How does a small protein hold a surface that is part exposed backbone, part greasy side chains and part charge? This site on a bacterial thioesterase domain-containing protein poses that problem, with a strand available for hydrogen bonding, a neighbouring helix and an acidic loop. All structures and binding effects here are model predictions, and experiments might show otherwise.

The target sequence: MGTWPDLAGRIEGETHVLPVRVYFEDTDAGGVVYHTNFLKFCERGRSDFVRLLGISHQDLANPKEGEPTIFVVRHIDIDFLRPGRLDDVLEVVTSCAQIGGASLVLAQEVRRDGVALARAKVTVVLVSASGKPQRIGQMVRGALQRFVNRSRET

The starting design, a 92-residue minibinder: SDEIEEAVAEAVLAAAKQLTFEAFAEGLGLLQGAFGPNKKKKRRVLKKAIKRAKDPKVKKFLKNMYKLVKFPSKPKSLSIEMKDGFDNVKIN

Computed backbone of the complex, before any changes:
């Protein structure tokens, strides 16, 4: 069995970057990316980001102490700046805007050649099985701290 | 084709019962995968799922998805709130 290129995203400075190719299924008539598919691209970016940081669903679901938890999206704001097109190779860039007690605000851009096509802010919350917010532990907090964007440097 | 629409309606309804953003994105993906740009078929399938939904939160979740499928292409922005099941979708 030969080797496959790694499809994983990469850490670039204080960001995570995931490449995404636009396929025909991602577009409307005329080969333009349907707007909700930027949400899908952002979701892939967040999923790969968490995986690369070693923040596993299994560890959150089977903690040494406390009840099982999972991150859920509470809120998304997304601005659509430029169209994406069939066969584009896009980059989903993710950084952390804020780390709260039970919540994170992630900043995401979907870029083509360094130019943003979409820009999002995504609030995720760590919740128990009953849906109650849970404090983000120090291990997860520590892993995320290096990705806090420079807008917080002051 | 009626059979395809039925299968997708059931899959979208099943996803909607989870009441999460991930399920919302999955449902939109199922509709896009099955029907591509055909908004009429997507809307028809969502109406079937809405009719079958028993939980008001699931019904609202599906109605918000219908709103996105109906929206003309090229919104400037989108805001989605997932508090208490699925509270609001704003399109500009």
């Amino acid at each position: 069995m030969g080797t496959w290129p790694d499809l994983a995203g990469r850490i670039e400075g204080e960001t995570h970057v995931l490449p995404v190719r636009v396929y025909f299924e991602d577009t409307d008539a005329g080969g333009v990316v349907y707007h909700t598919n930027f949400l899908k691209f952002c979701e892939r970016g967040r999923s790969d980001f968490v995986r690369l940081l070693g923040i596993s669903h299994q560890d959150l679901a089977n903690p040494k102490e406390g009840e099982p938890t999972i991150f859920v999206v509470r809120h998304i704001d997304i601005d659509f700046l430029r169209p994406g097109r069939l066969d584009d190779v896009l980059e989903v860039v993710t950084s952390c805007a804020q780390i709260g007690g039970a919540s994170l605000v992630l900043a995401q851009e979907v870029r083509r050649d360094g130019v943003a096509l979409a820009r999002a802010k995504v609030t995720v919350v760590l919740v128990s099985a009953s849906g109650k917010p849970q404090r983000i532990g120090q291990m997860v907090r520590g892993a995320l701290q290096r990705f806090v964007n420079r807008s917080r440097e002051t | 084709s009626d059979e395809i629409e039925e299968a997708v309606a059931e899959a979208v309804l099943a996803a909607a019962k989870q009441l999460t953003f991930e399920a919302f994105a999955e449902g939109l993906g199922l509709l896009q995968g099955a029907f591509g740009p055909n908004k009429k078929k997507k809307r028809r399938v969502l109406k079937k799922a809405i009719k079958r939904a028993k939980d008001p939160k699931v019904k609202k979740f599906l109605k918000n998805m219908y709103k996105l499928v109906k929206f003309p292409s090229k919104p400037k922005s989108l805001s989605i709130e997932m508090k208490d099941g699925f509270d609001n979708v704003k399109i500009n």

Binder residues 76 to 82 form a strand that pairs with target residues 74 to 80, while the binder's second helix lies against the adjoining surface. Every change is made to the best binder so far, called the incumbent.

Q: Does the I80A mutant still hold onto the target as well as the starting design?

A: No, it is predicted to hold on far less well. In the binder strand, I80 makes backbone hydrogen bonds with target H75 and I76, but the mutant cannot be placed reliably. Alanine keeps the same backbone, so the larger side chain may be needed to seat the strand.

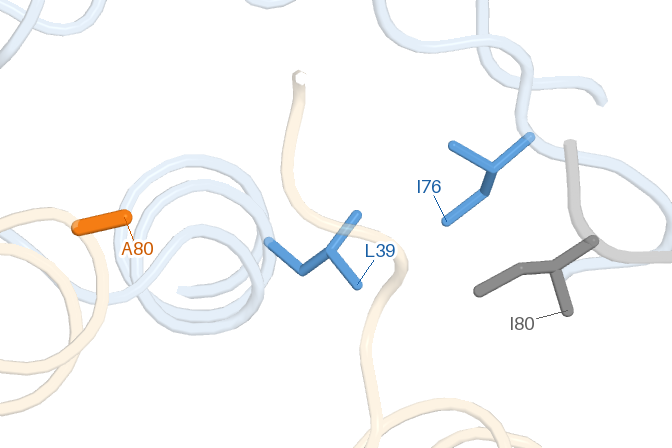
I80A is laid onto the earlier pose, with the old side chain gray, the new one orange, and target L39 and I76 blue. In every panel, a dashed line is a polar contact in that particular model; only those that persist from model to model count as bonds in the text.

Q: Do I80W and M82D leave the binder binding better or worse than the incumbent?

A: Far worse, by prediction. Binder I80 and M82 pair with the backbone of target I76 and R74, and M82 also rests against R74. No dependable binding arrangement emerges for the mutant. Tryptophan's bulk, aspartate's poor fit to strands, or both could be responsible.

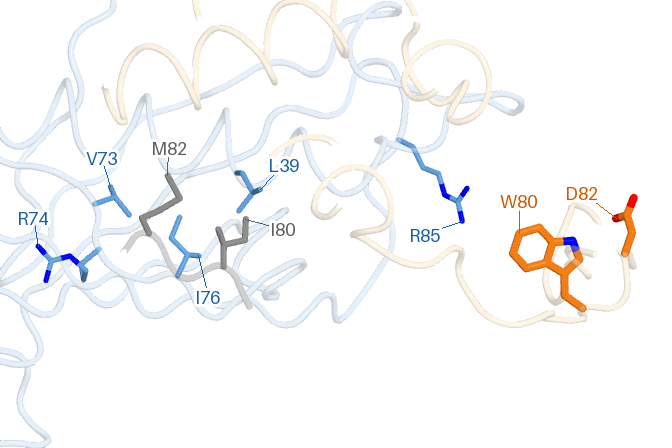
I80W and M82D are laid onto the earlier pose near target L39, V73, R74 and I76.

Q: After E22M and M82D, does the binder bind more or less avidly?

A: Less avidly, the prediction suggests. Replacing E22 in the second helix removes a negative charge near target E43, but replacing M82 removes a side chain that lies against target R74. The mutant's placement is uncertain, and the two effects cannot be separated.

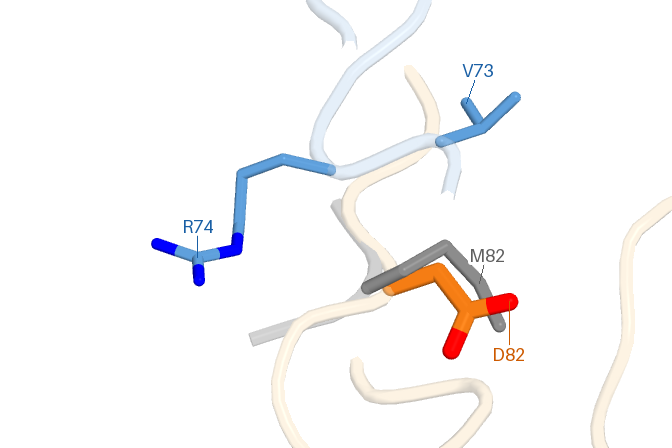
M82D is shown with target V73 and R74.

Q: Does L78N weaken or strengthen the binder's grip?

A: It greatly weakens the modelled grip. Binder L78 pairs with the backbone of target I78 and nestles against target I78 and F80. With asparagine, no convincing complex forms, probably because a polar amide suits this greasy patch poorly.

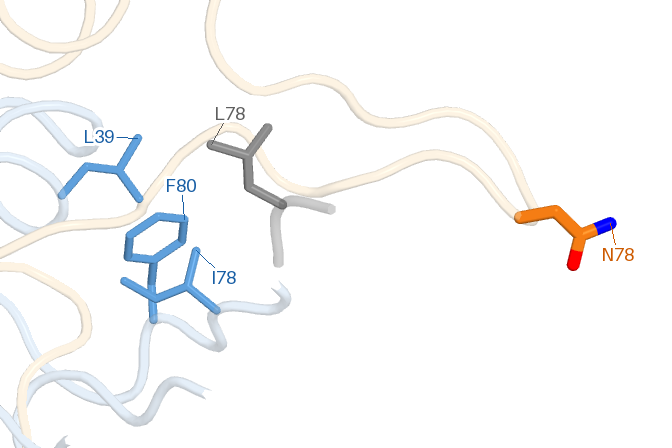
L78N is laid onto the earlier pose beside target L39, I78 and F80.

Q: Could S73A and E81R give the binder a tighter hold?

A: No, a much looser hold is predicted. Binder S73, in a loop, only grazes target H35, whereas E81 in the strand lies against target H75 and hydrogen-bonds to it. The mutant has no trustworthy pose. Reversing a charge near target R74 may hurt, though neither change is tested alone.

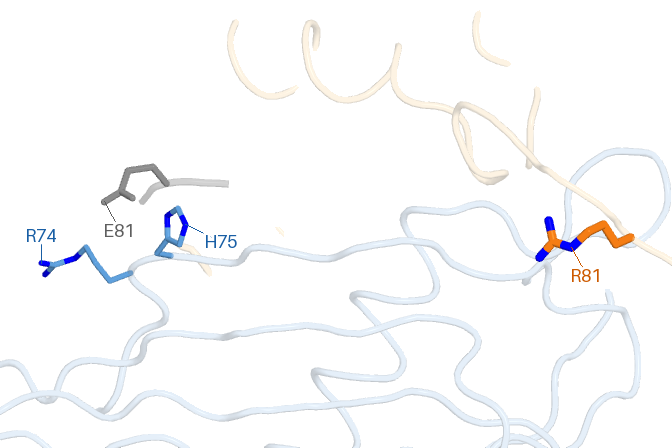
E81R is laid onto the earlier pose beside target R74 and H75.

Q: What do A25I and G33K do to the binder's affinity?

A: They raise the predicted affinity, and this mutant becomes the incumbent. Neither of these second-helix positions had a steady contact before. Now I25 reaches target L39 and K40, K33 brushes target E25, and binder I80 gains packing against target I76. Isoleucine plausibly fills a gap, but the credit belongs to the pair.

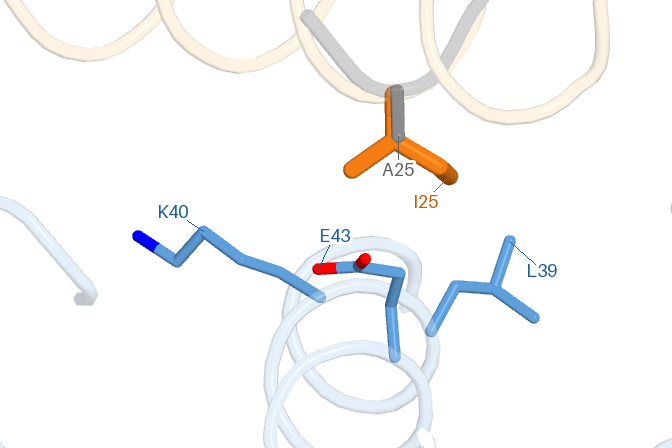
A25I is shown with target L39, K40 and E43.

Q: Does the F21I mutant hold on as well as the incumbent?

A: Yes, and it is predicted to hold better, so F21I is carried forward. In the second helix, F21 touches target V73 and I76, while I21 also meets R74 and H75. Binder S79 gains a hydrogen bond to target H75, although binder I80 and M82 lose some contacts. The compact, branched side chain seems to fit the target strand more closely.

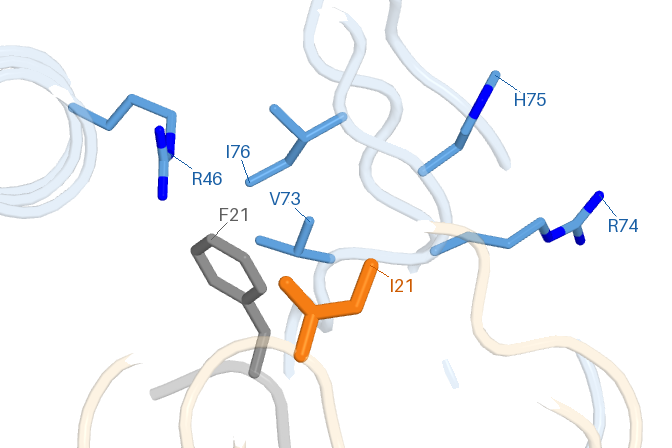
F21I is shown with target V73, R74, H75 and I76.

Q: Does I25W leave binding better or worse?

A: Far worse, as modelled. Binder I25 leans on target L39, and W25 spreads across target T36, L39 and K40. Meanwhile binder I21 loses target R74, and binder E22 loses target V73. The large ring may prop the helix away from the target strand.

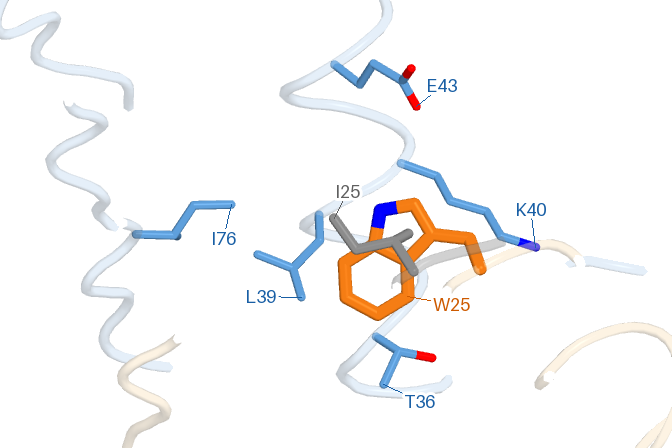
I25W is shown with target T36, L39 and K40.

Q: After I21S and E22S, does the binder bind more or less avidly?

A: Much less avidly, by prediction. Of the four target strand residues that I21 touches, S21 keeps only V73. S22 trades packing against target V73 for a hydrogen bond to target E43. New hydrogen bonds, here and elsewhere, apparently fail to repay the lost nonpolar contact.

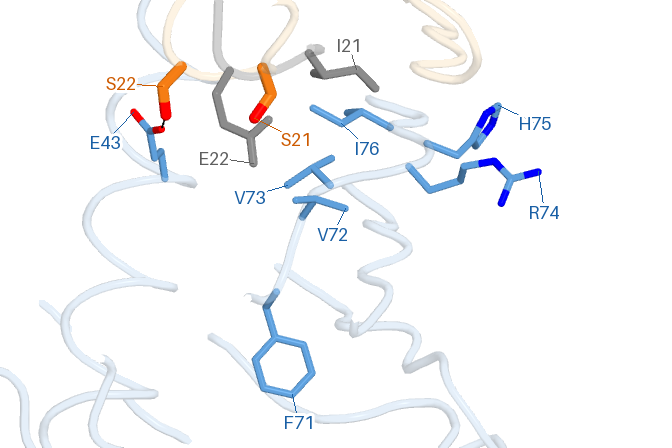
I21S and E22S are shown with target E43 and V73 through I76.

Q: Do P75S and M82Y weaken or strengthen the grip?

A: They sharply weaken the computed grip. P75, in the loop before the binder strand, sits against target H35 and F80, while serine offers just a backbone hydrogen bond to H35. Y82 keeps the backbone pairing with target R74. Lost proline packing is a plausible cause, though tyrosine may contribute.

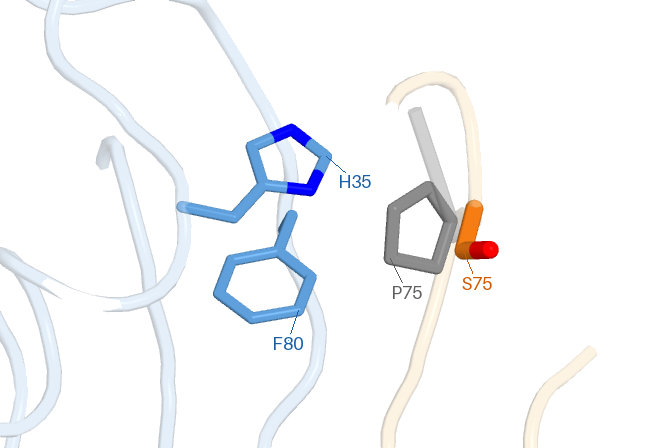
P75S is shown with target H35 and F80.

Q: Could P75H and I80A tighten the hold?

A: No, the expected hold is far looser. Binder H75 only skims target F80 and lacks proline's contact with target H35. The binder shifts, and A80 pairs with target R74 instead of I76, suggesting that the strand has slipped out of register.

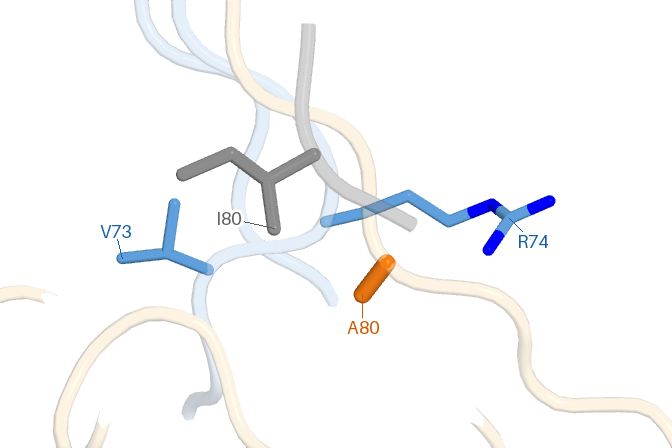
I80A is shown near target V73 and R74, with the old binder laid onto the new pose.

Q: What do L28M and P37D do to affinity?

A: They raise the predicted affinity greatly, and both join the incumbent. In the second helix, M28 rests on target T36, as leucine did. Loop residue P37 had no steady contact, while D37 hydrogen-bonds to the backbone of target A29. Binder L68 also gains contact with target H35. Yet binder D37 and K33 now sit near like charges, target D28 and K40 respectively, so the contacts only partly explain so large a gain.

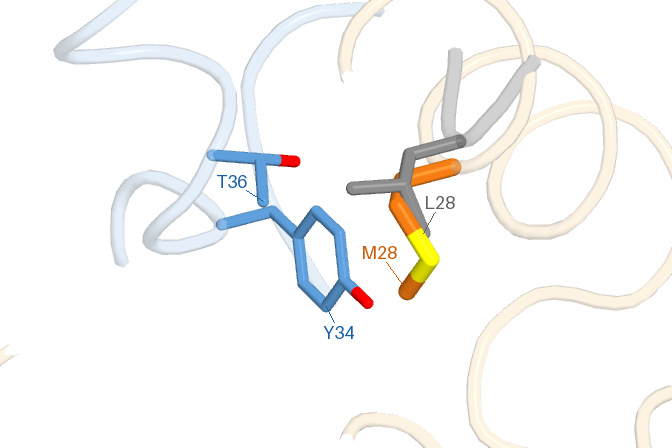
L28M is shown with target Y34 and T36.

Q: Does the K76Q mutant hold on as well as the incumbent?

A: No, it is predicted to hold on less well. At the start of the binder strand, Q76 keeps the backbone pairing with target F80 and adds packing and a hydrogen bond to target H35. However, the pose moves, and binder I21 loses target R74 and H75. The local gain may cost a better fit elsewhere.

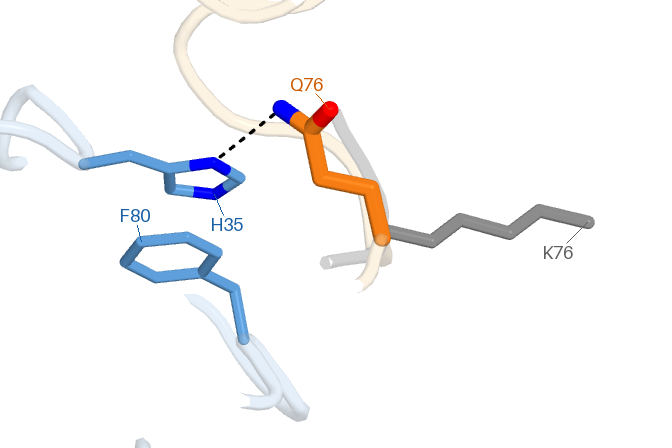
K76Q is shown with target H35 and F80.

Q: Do K74V and P75T leave binding better or worse?

A: Far worse, by prediction. In the binder loop, K74 forms a salt bridge with target D28, whereas V74 lies against target L81, R82 and P83. T75 replaces proline's packing against target H35 and F80 with a backbone bond to F80. The binder shifts, perhaps because the original loop helps set its position.

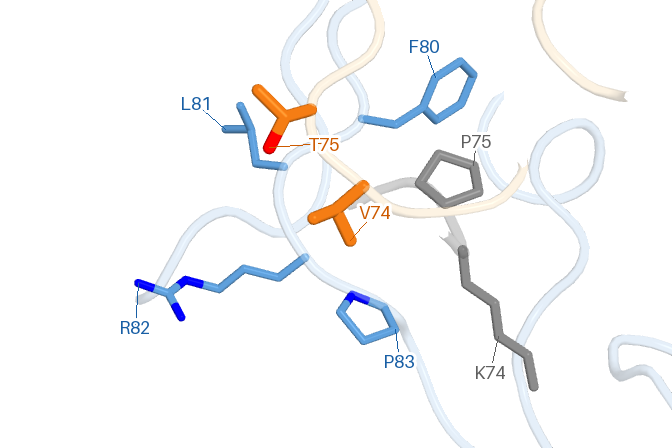
K74V and P75T are shown near target F80 through P83, with the old binder laid onto the new pose.

Q: After I21Q and E22L, does the binder bind more or less avidly?

A: Less avidly, as modelled. Q21 hydrogen-bonds to target R46 but keeps only I76 among isoleucine's target partners, and L22 loses glutamate's contact with target V73. Reduced packing against the target strand is a likely reason.

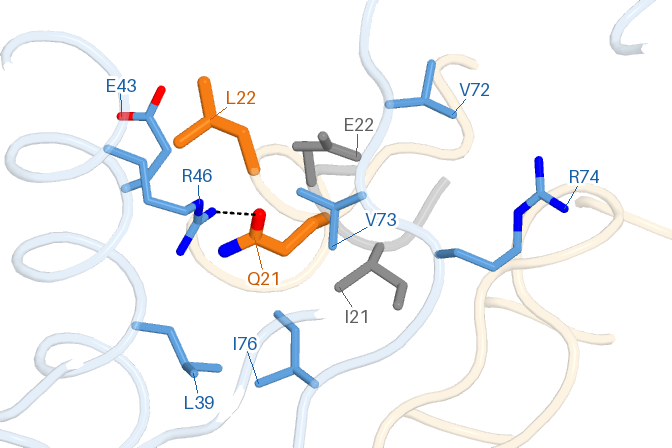
I21Q and E22L are shown with target R46, V73, R74 and I76.

The best design overall carries F21I, A25I, L28M, G33K and P37D. It is predicted to bind far better than the start, and its interface is modelled with confidence.

Its sequence: SDEIEEAVAEAVLAAAKQLTIEAFIEGMGLLQKAFGDNKKKKRRVLKKAIKRAKDPKVKKFLKNMYKLVKFPSKPKSLSIEMKDGFDNVKIN

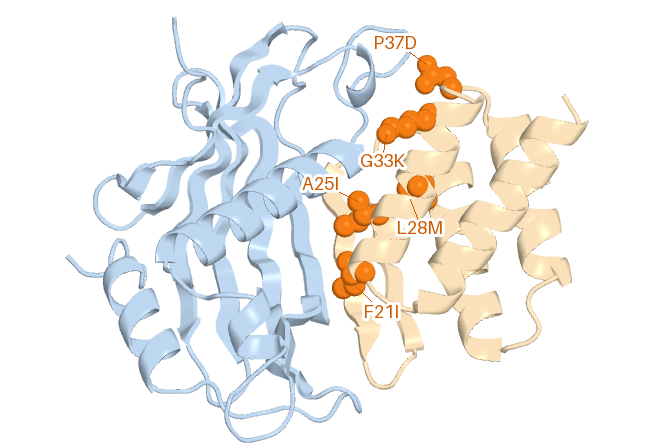
The whole final complex shows the target in pale blue and the binder in pale orange, with side chains that differ from the start as orange spheres.

The predictions favor a binder strand whose positions 76, 78, 80 and 82 pair with target F80, I78, I76 and R74. Side chains matter here too: leucine is preferred to asparagine at 78, isoleucine to alanine at 80, and lysine to glutamine at 76. Just before the strand, the favored loop places K74 by target D28 and P75 against target H35 and F80.

On the binder helix, they favor medium-sized, branched nonpolar residues, with I21 against target V73 through I76 and I25 against target L39 and K40. Binder I25 comes paired with K33, and M28 with D37, so their individual gains are unresolved. The predictions argue against a bulky ring at 25, against trading nonpolar packing for polar contacts around 21 and 75, and against extra contacts that draw the helix off the target strand.